Engineer: The target is a Uma2 family endonuclease from Hymenobacter: METPAPEVSDYELERGKPRPSLNRALIQRNLLLLNAGLGADYLVLPELSLALDVQKAVPDVSVFPRGALDLSAEQISVTVVPRTAIEILSPTQVIPELLEKAKRYFAAGVQSYWMAVPDLRAVAVFSELGKYQYFYNGQTLTDPATGAEIAISQLFD

The starting binder is: MEVDEEFYESFLEEAEKYMEEHEDLPEDFREFVVLLKLHKFAKKHGISVDDFEDLFHRAMEELQ

The predicted pose of the binder on its target:
């Protein structure tokens, strides 16, 4: 039986997700490295705060068309919508939170939303609310929104 | 396997249970939530991910 965390830290309250773990850090690293293959047309950023409406969101990884962000000025949060938002599910997955995040991203104009599922070594790629492709070990993830092609086995190693 | 149909009957029963448990979710998300739960169930019982995909599609067709 899985028990909830005994307390919620200020970090978790602000970001809407648990503290980083080894597994999350590894998968985030791999997402960054593998999506770097998208080349000069895209900028791939970890942990960027998005001020998409009155609520902030912090995807584990965001993918932007290069030039969409003003890199000449420091910004704590950006109002530009990423092309792709990527989330890494925690071991204590909460279904209502999952649904709410997807709704917020697509309402803001995100074109694809990835949900990496470490327990299952799989990734769901949503192109809109309720429409997804599910990729697991032995397969190559494809995302037409960016042209991403990623071997799933490389993501979780 | 030698017991594929017997396991499939259990898998289908779990699929129906999960579909009912989440009937209040928007239809757009309900199947995905059930997919995650069934994948975890199948993994717990030693089913390969390749076999899982076939079992899942078969079960969803039967429950529609």

Analyst: All structures and outcomes here are computed predictions, not laboratory measurements.

Engineer: The first step is E31->M, in the binder's second helix, where the glutamate only grazes target Y132. In the model, does it tighten or loosen the complex?

Analyst: It loosens the modelled complex. The binder has no reliable placement on the target, so contacts cannot tell us why. The starting sequence remains the working design.

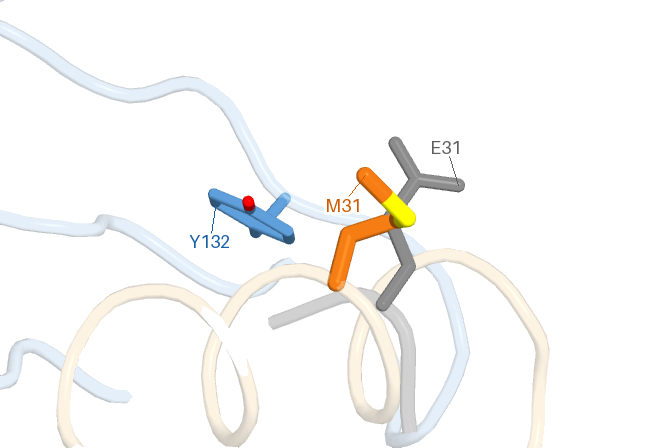
Binder mutation E31->M beside target Y132, with the old side chain gray, the new one orange and target residues blue. Each close-up shows one of several predicted models, with close polar atoms joined by dashes; some don't hold up in repeat predictions, and the text doesn't count them.

Engineer: Binder E53, in the third helix, hydrogen-bonds to target Y136. Is the E53->I variant predicted to bind less or more avidly than the working design?

Analyst: About equally avidly in the prediction, so E53 stays. Isoleucine rests against Y136, and that nonpolar contact may make up for the lost hydrogen bond.

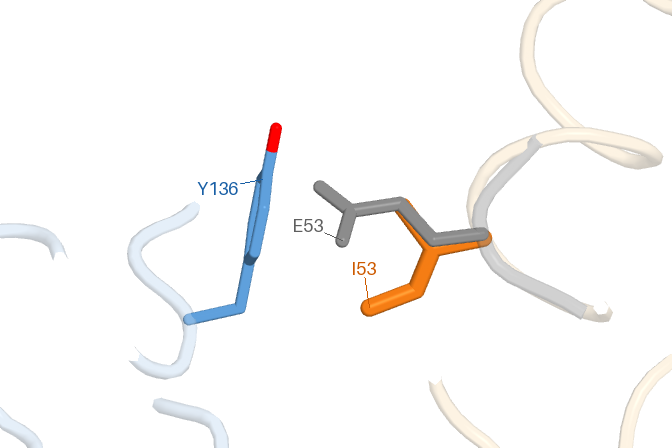
E53->I beside target Y136, with the old binder laid onto the new pose.

Engineer: Binder H39, in the second helix, lies against target L120 and Y134 and hydrogen-bonds to the latter. Does H39->A weaken the predicted interaction?

Analyst: No, it is essentially unaffected, and the mutation is not kept. Alanine still touches L120 but loses Y134, which suggests that the histidine's hydrogen bond adds little.

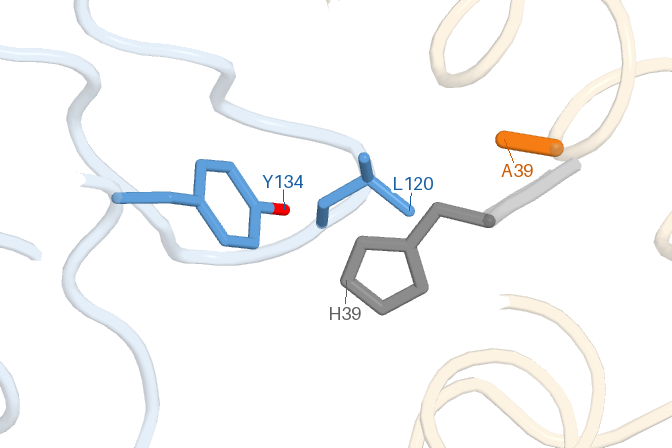
H39->A with target L120 and Y134.

Engineer: On the same helix, binder L35 sits against target Y132 and Y134. Does L35->W make the modelled complex tighter or looser?

Analyst: Much looser, so leucine stays. No trustworthy bound arrangement emerges. The bulky indole may not fit beside those tyrosines, though there are no contacts to confirm that.

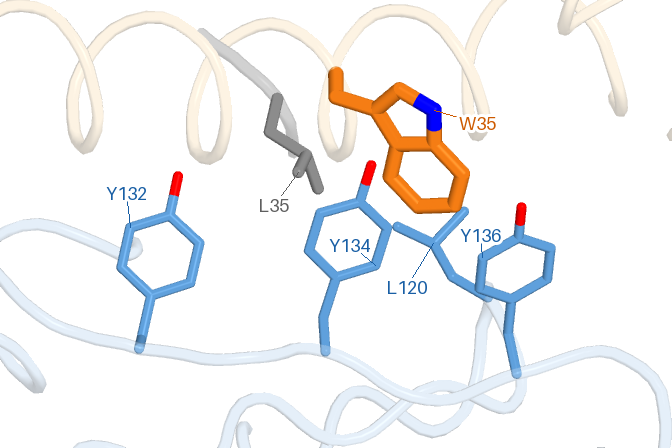
L35->W among target L120, Y132, Y134 and Y136.

Engineer: Binder F32, also in the second helix, nestles among target M115, A124, F126 and Y132. Should we expect less or more avid binding with F32->Y?

Analyst: Less avid binding is predicted, and the mutation is dropped. The model cannot place this variant with confidence. A plausible cause is the cost of burying a hydroxyl in a largely nonpolar pocket.

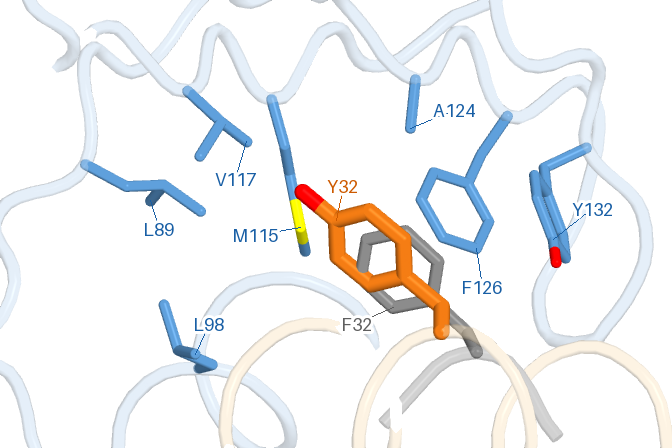
F32->Y surrounded by target L89, L98, M115, V117, A124, F126 and Y132.

Engineer: Does F32->L, in that same pocket, weaken the computed interaction?

Analyst: No, it is about the same, and the working design keeps F32. Leucine loses target M115 but still reaches A124, F126 and Y132. Hydrophobic character seems to matter more here than an aromatic ring.

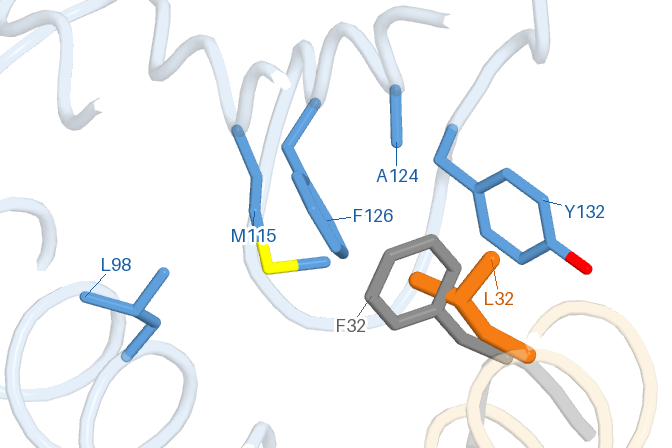
F32->L with target L98, M115, A124, F126 and Y132.

Engineer: Back to binder E53 and its hydrogen bond to target Y136. In the model, does E53->H tighten or loosen the complex?

Analyst: It tightens the modelled complex greatly, and this becomes the working design. Histidine fits against target L120, Y134 and Y136 and hydrogen-bonds to Y134. Elsewhere, binder D28 gains a hydrogen bond to the backbone of target Y132, while binder E31 now leans on that tyrosine and hydrogen-bonds to it. The imidazole probably suits this site by combining packing with hydrogen bonding, whereas glutamate and isoleucine each supply only one of these.

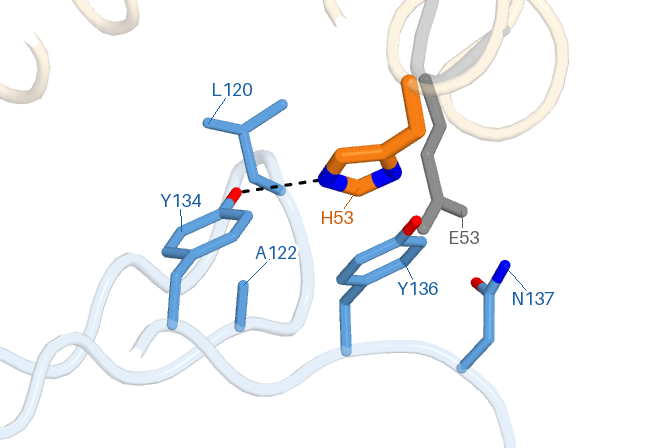
E53->H near target L120, A122, Y134, Y136 and N137, with the old binder laid onto the new pose.

Engineer: With binder E31 now engaging target Y132, is the E31->P variant predicted to bind less or more avidly?

Analyst: Far less avidly in the model, so E31 stays. Proline hardly reaches Y132, and binder D28 loses its hydrogen bond to that residue's backbone. Proline also lacks the amide hydrogen used in helical bonding, so it may distort this part of the second helix.

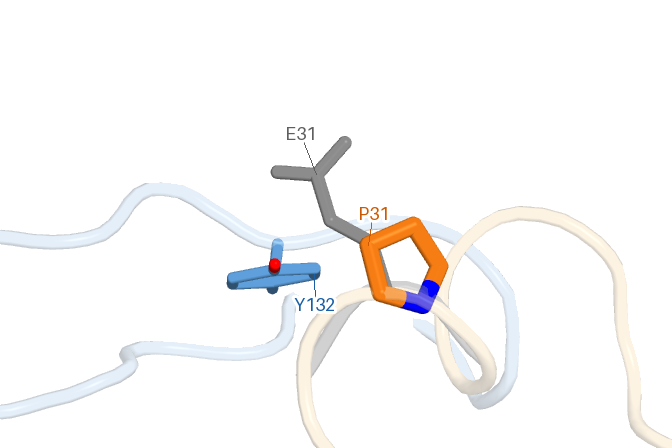
E31->P next to target Y132.

Engineer: In the working design, binder F32 touches target L89, M115, V117, A124, F126 and Y132. Does F32->Y weaken the predicted interaction with H53 in place?

Analyst: Yes, severely, and it is discarded. Tyrosine keeps M115, A124 and F126 and picks up target Y134, but loses L89, V117 and Y132. The ring may be shifting to accommodate its hydroxyl. A new salt bridge from binder D50 to target R121 is apparently not enough to compensate.

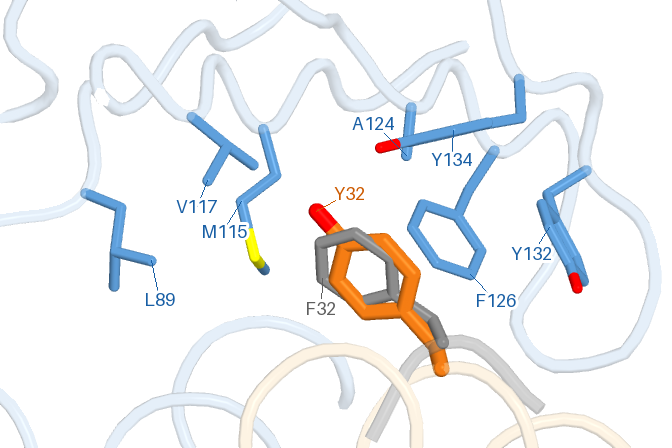
F32->Y among target L89, M115, V117, A124, F126, Y132 and Y134.

Engineer: Binder V33, in the second helix, rests on target I95. Does V33->R tighten or loosen the computed complex?

Analyst: It loosens it greatly, so valine stays. Arginine only brushes I95, and binder E31 loses its hold on target Y132. A long, charged side chain is probably a poor partner for this aliphatic spot.

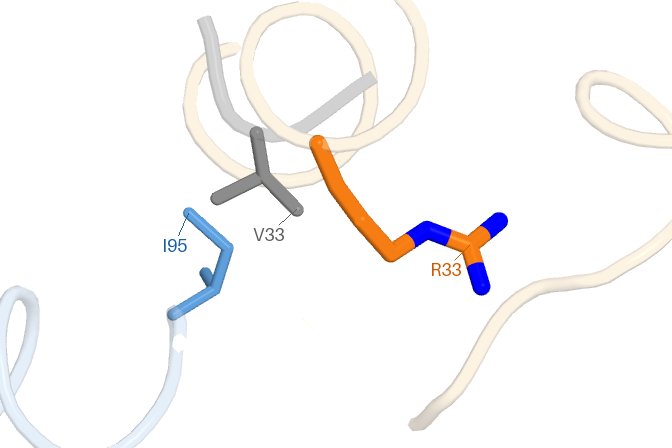
V33->R beside target I95.

Engineer: Binder H39 now lies against target D119 and L120. Is binding expected to be less or more avid with H39->G?

Analyst: About equally avid in the model, and H39 is retained. Glycine scarcely meets L120, while binder H53 trades its hydrogen bond to target Y134 for one to the L120 backbone. As with alanine, the histidine side chain at 39 looks dispensable.

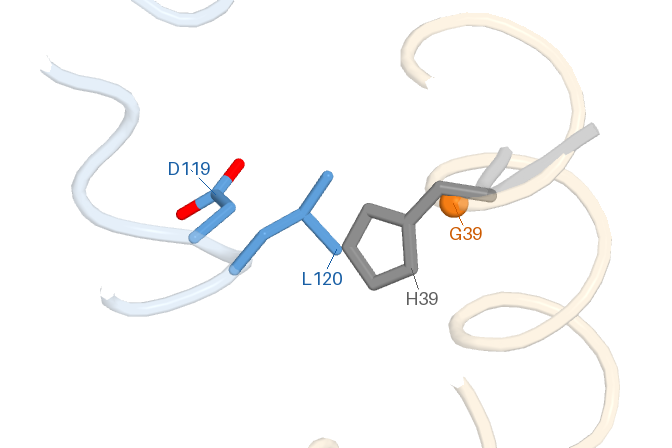
H39->G with target D119 and L120.

Engineer: Binder F29, early in the second helix, contacts target L98, L99, M115, F126 and L129. Does F29->I weaken the modelled interaction?

Analyst: Yes, by a wide margin, so F29 stays. Isoleucine keeps only L99 and F126, and the hydrogen bond from binder D28 to the target Y132 backbone disappears. Being hydrophobic seems insufficient here, as the smaller, branched side chain cannot span the patch that the ring covers.

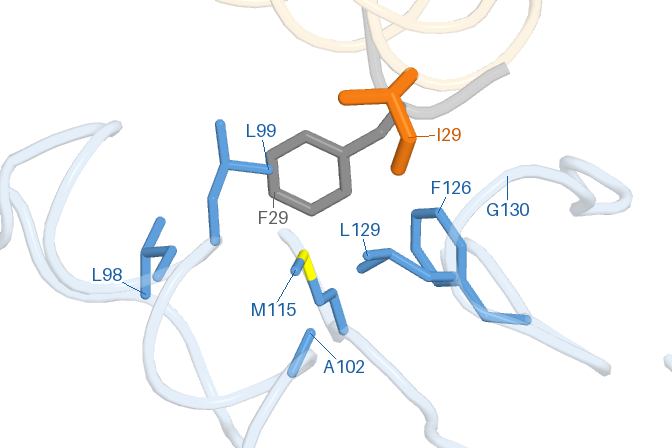
F29->I amid target L98, L99, A102, M115, F126, L129 and G130.

Engineer: Binder H57, in the third helix, has no consistent contact with the target. In the model, does H57->F tighten or loosen the complex?

Analyst: It tightens the modelled complex, and F57 joins H53 in the working design. Phenylalanine settles against target Y134 and Y136. It probably extends the interface by covering the tyrosine rings with a nonpolar aromatic surface.

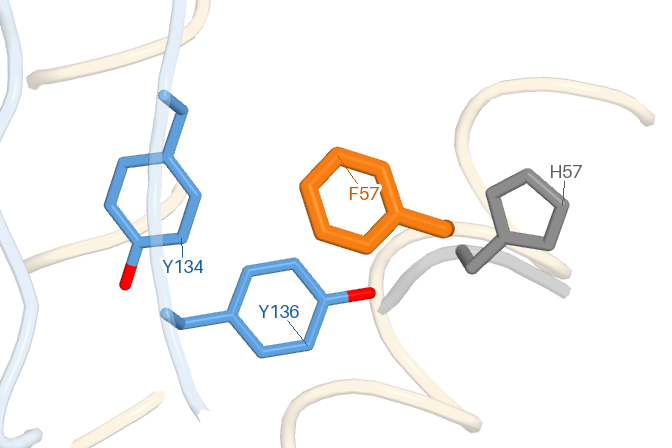
H57->F beside target Y134 and Y136.

Engineer: Binder S48 sits in a loop and makes no lasting contact with the target. Is the S48->D variant predicted to bind less or more avidly?

Analyst: Predicted binding is about equal, so serine stays. Aspartate does not engage the target either, and its charge presumably has little to act on.

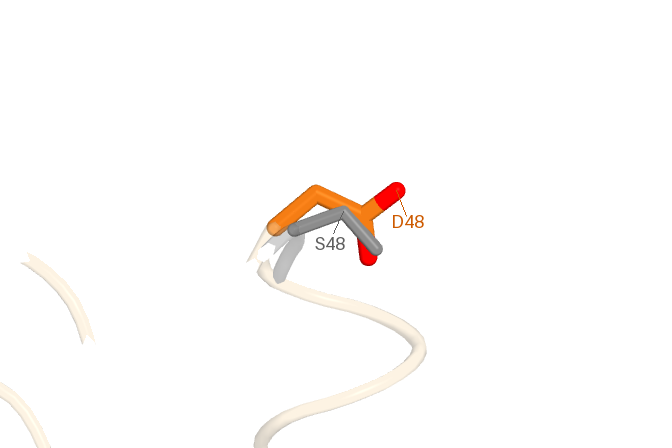
S48->D, with no target residue near enough to be drawn.

Engineer: Binder E27, near the start of the second helix, also lacks a regular partner on the target. Does E27->G weaken the computed interaction?

Analyst: No, it is essentially unaffected, and the mutation is not carried forward. Glycine just skims target G130, and binder E31 stops packing against target Y132. The side chain at 27 appears to contribute little.

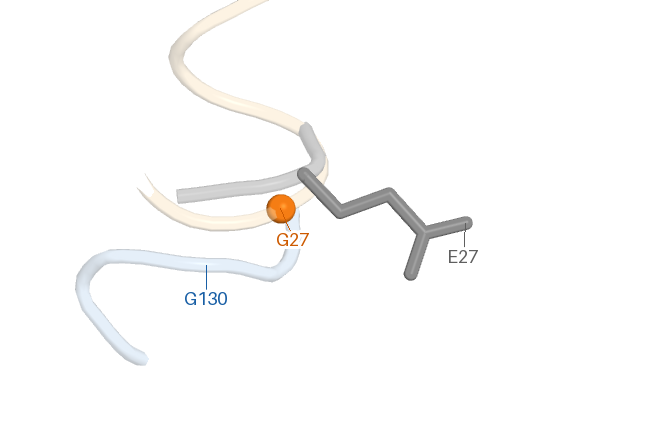
E27->G near target G130.

Engineer: Its neighbour D28 lies against target G130, K131 and Y132 and hydrogen-bonds to the Y132 backbone. Does D28->L leave the modelled complex tighter or looser?

Analyst: Far looser, so aspartate stays. Leucine still touches G130 and Y132, but it loses K131, and its side chain cannot accept a hydrogen bond. It may be covering a polar backbone group without offering it a partner.

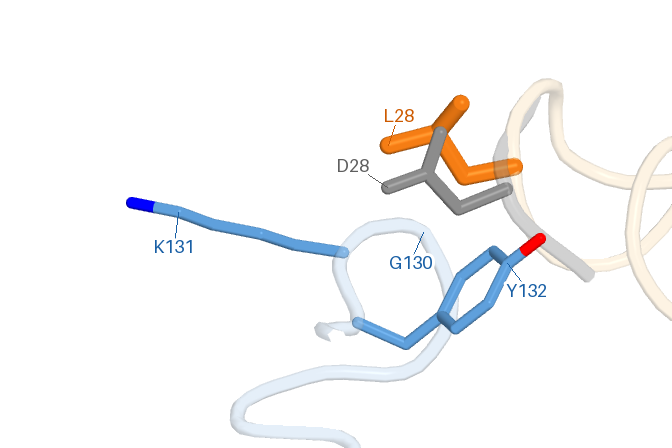
D28->L with target G130, K131 and Y132.

Engineer: Binder Y18, in the first helix, has no persistent target contact. Should we expect less or more avid binding from Y18->F?

Analyst: The prediction is about equally avid, and Y18 is kept. Phenylalanine also stays out of the interface, which is probably why removing the hydroxyl matters so little.

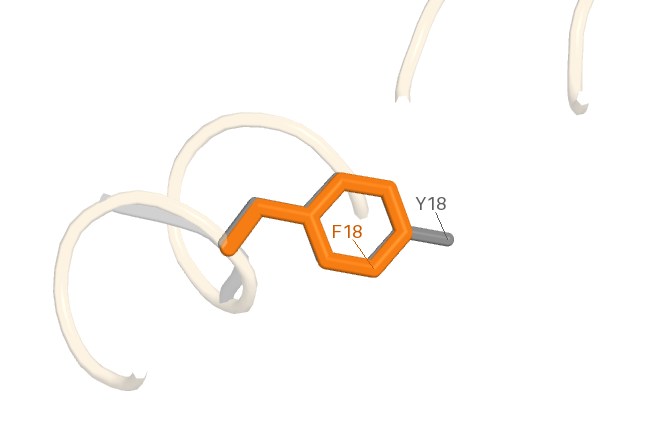
Y18->F, with no target residue within drawing range.

Engineer: Binder L35 now rests against target Y134. Does L35->F weaken the predicted interaction?

Analyst: Yes, greatly, so leucine stays. Phenylalanine touches target L120 as well as Y134, while binder E31 loses its packing against target Y132. Those changes alone hardly explain so large a drop, but together with the tryptophan result they suggest too little room for an aromatic ring.

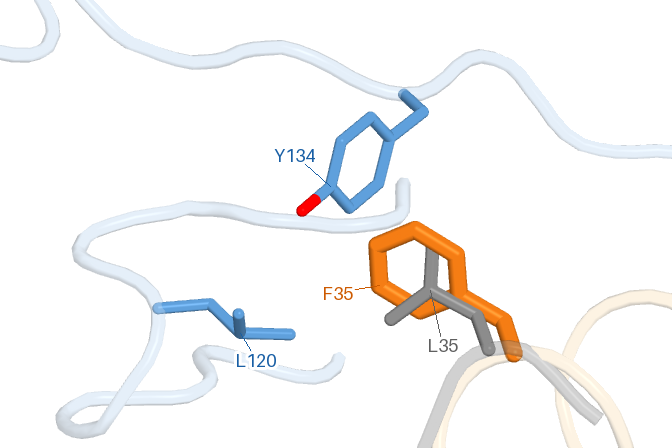
L35->F beside target L120 and Y134.

Engineer: Which design comes out best overall?

Analyst: The one carrying E53->H/H57->F, which has a confidently modelled interface and is predicted to bind far better than the start: MEVDEEFYESFLEEAEKYMEEHEDLPEDFREFVVLLKLHKFAKKHGISVDDFHDLFFRAMEELQ

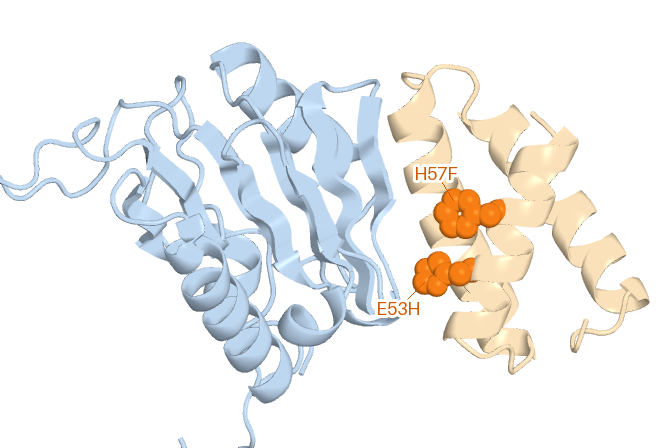
The whole final complex, with the target pale blue, the binder pale orange, and binder H53 and F57 as orange spheres.

Engineer: What does this target want from a binder?

Analyst: The predictions favor a hydrophobic face on the binder's second helix. Position 29 does best with a broad ring spanning target L98, L99, M115, F126 and L129. Position 32 needs a nonpolar side chain near target A124, F126 and Y132: phenylalanine serves, as does leucine in the starting design. Modest aliphatic residues suit position 33, against target I95, and position 35, against target Y134.

Beside that face, the predictions favor polar partners for target Y132, with binder D28 hydrogen-bonding to its backbone and binder E31 also bonding to it. The gains come from the third helix, where a histidine at 53 that both packs and hydrogen-bonds, and a phenylalanine at 57, cover target Y134 and Y136. Binder positions 18, 27, 39 and 48 tolerate the mutations tried, without benefit.

On the binder, the predictions argue against leucine at 28, a smaller branched residue at 29, methionine or proline at 31, a tyrosine hydroxyl at 32, arginine at 33 and aromatic bulk at 35.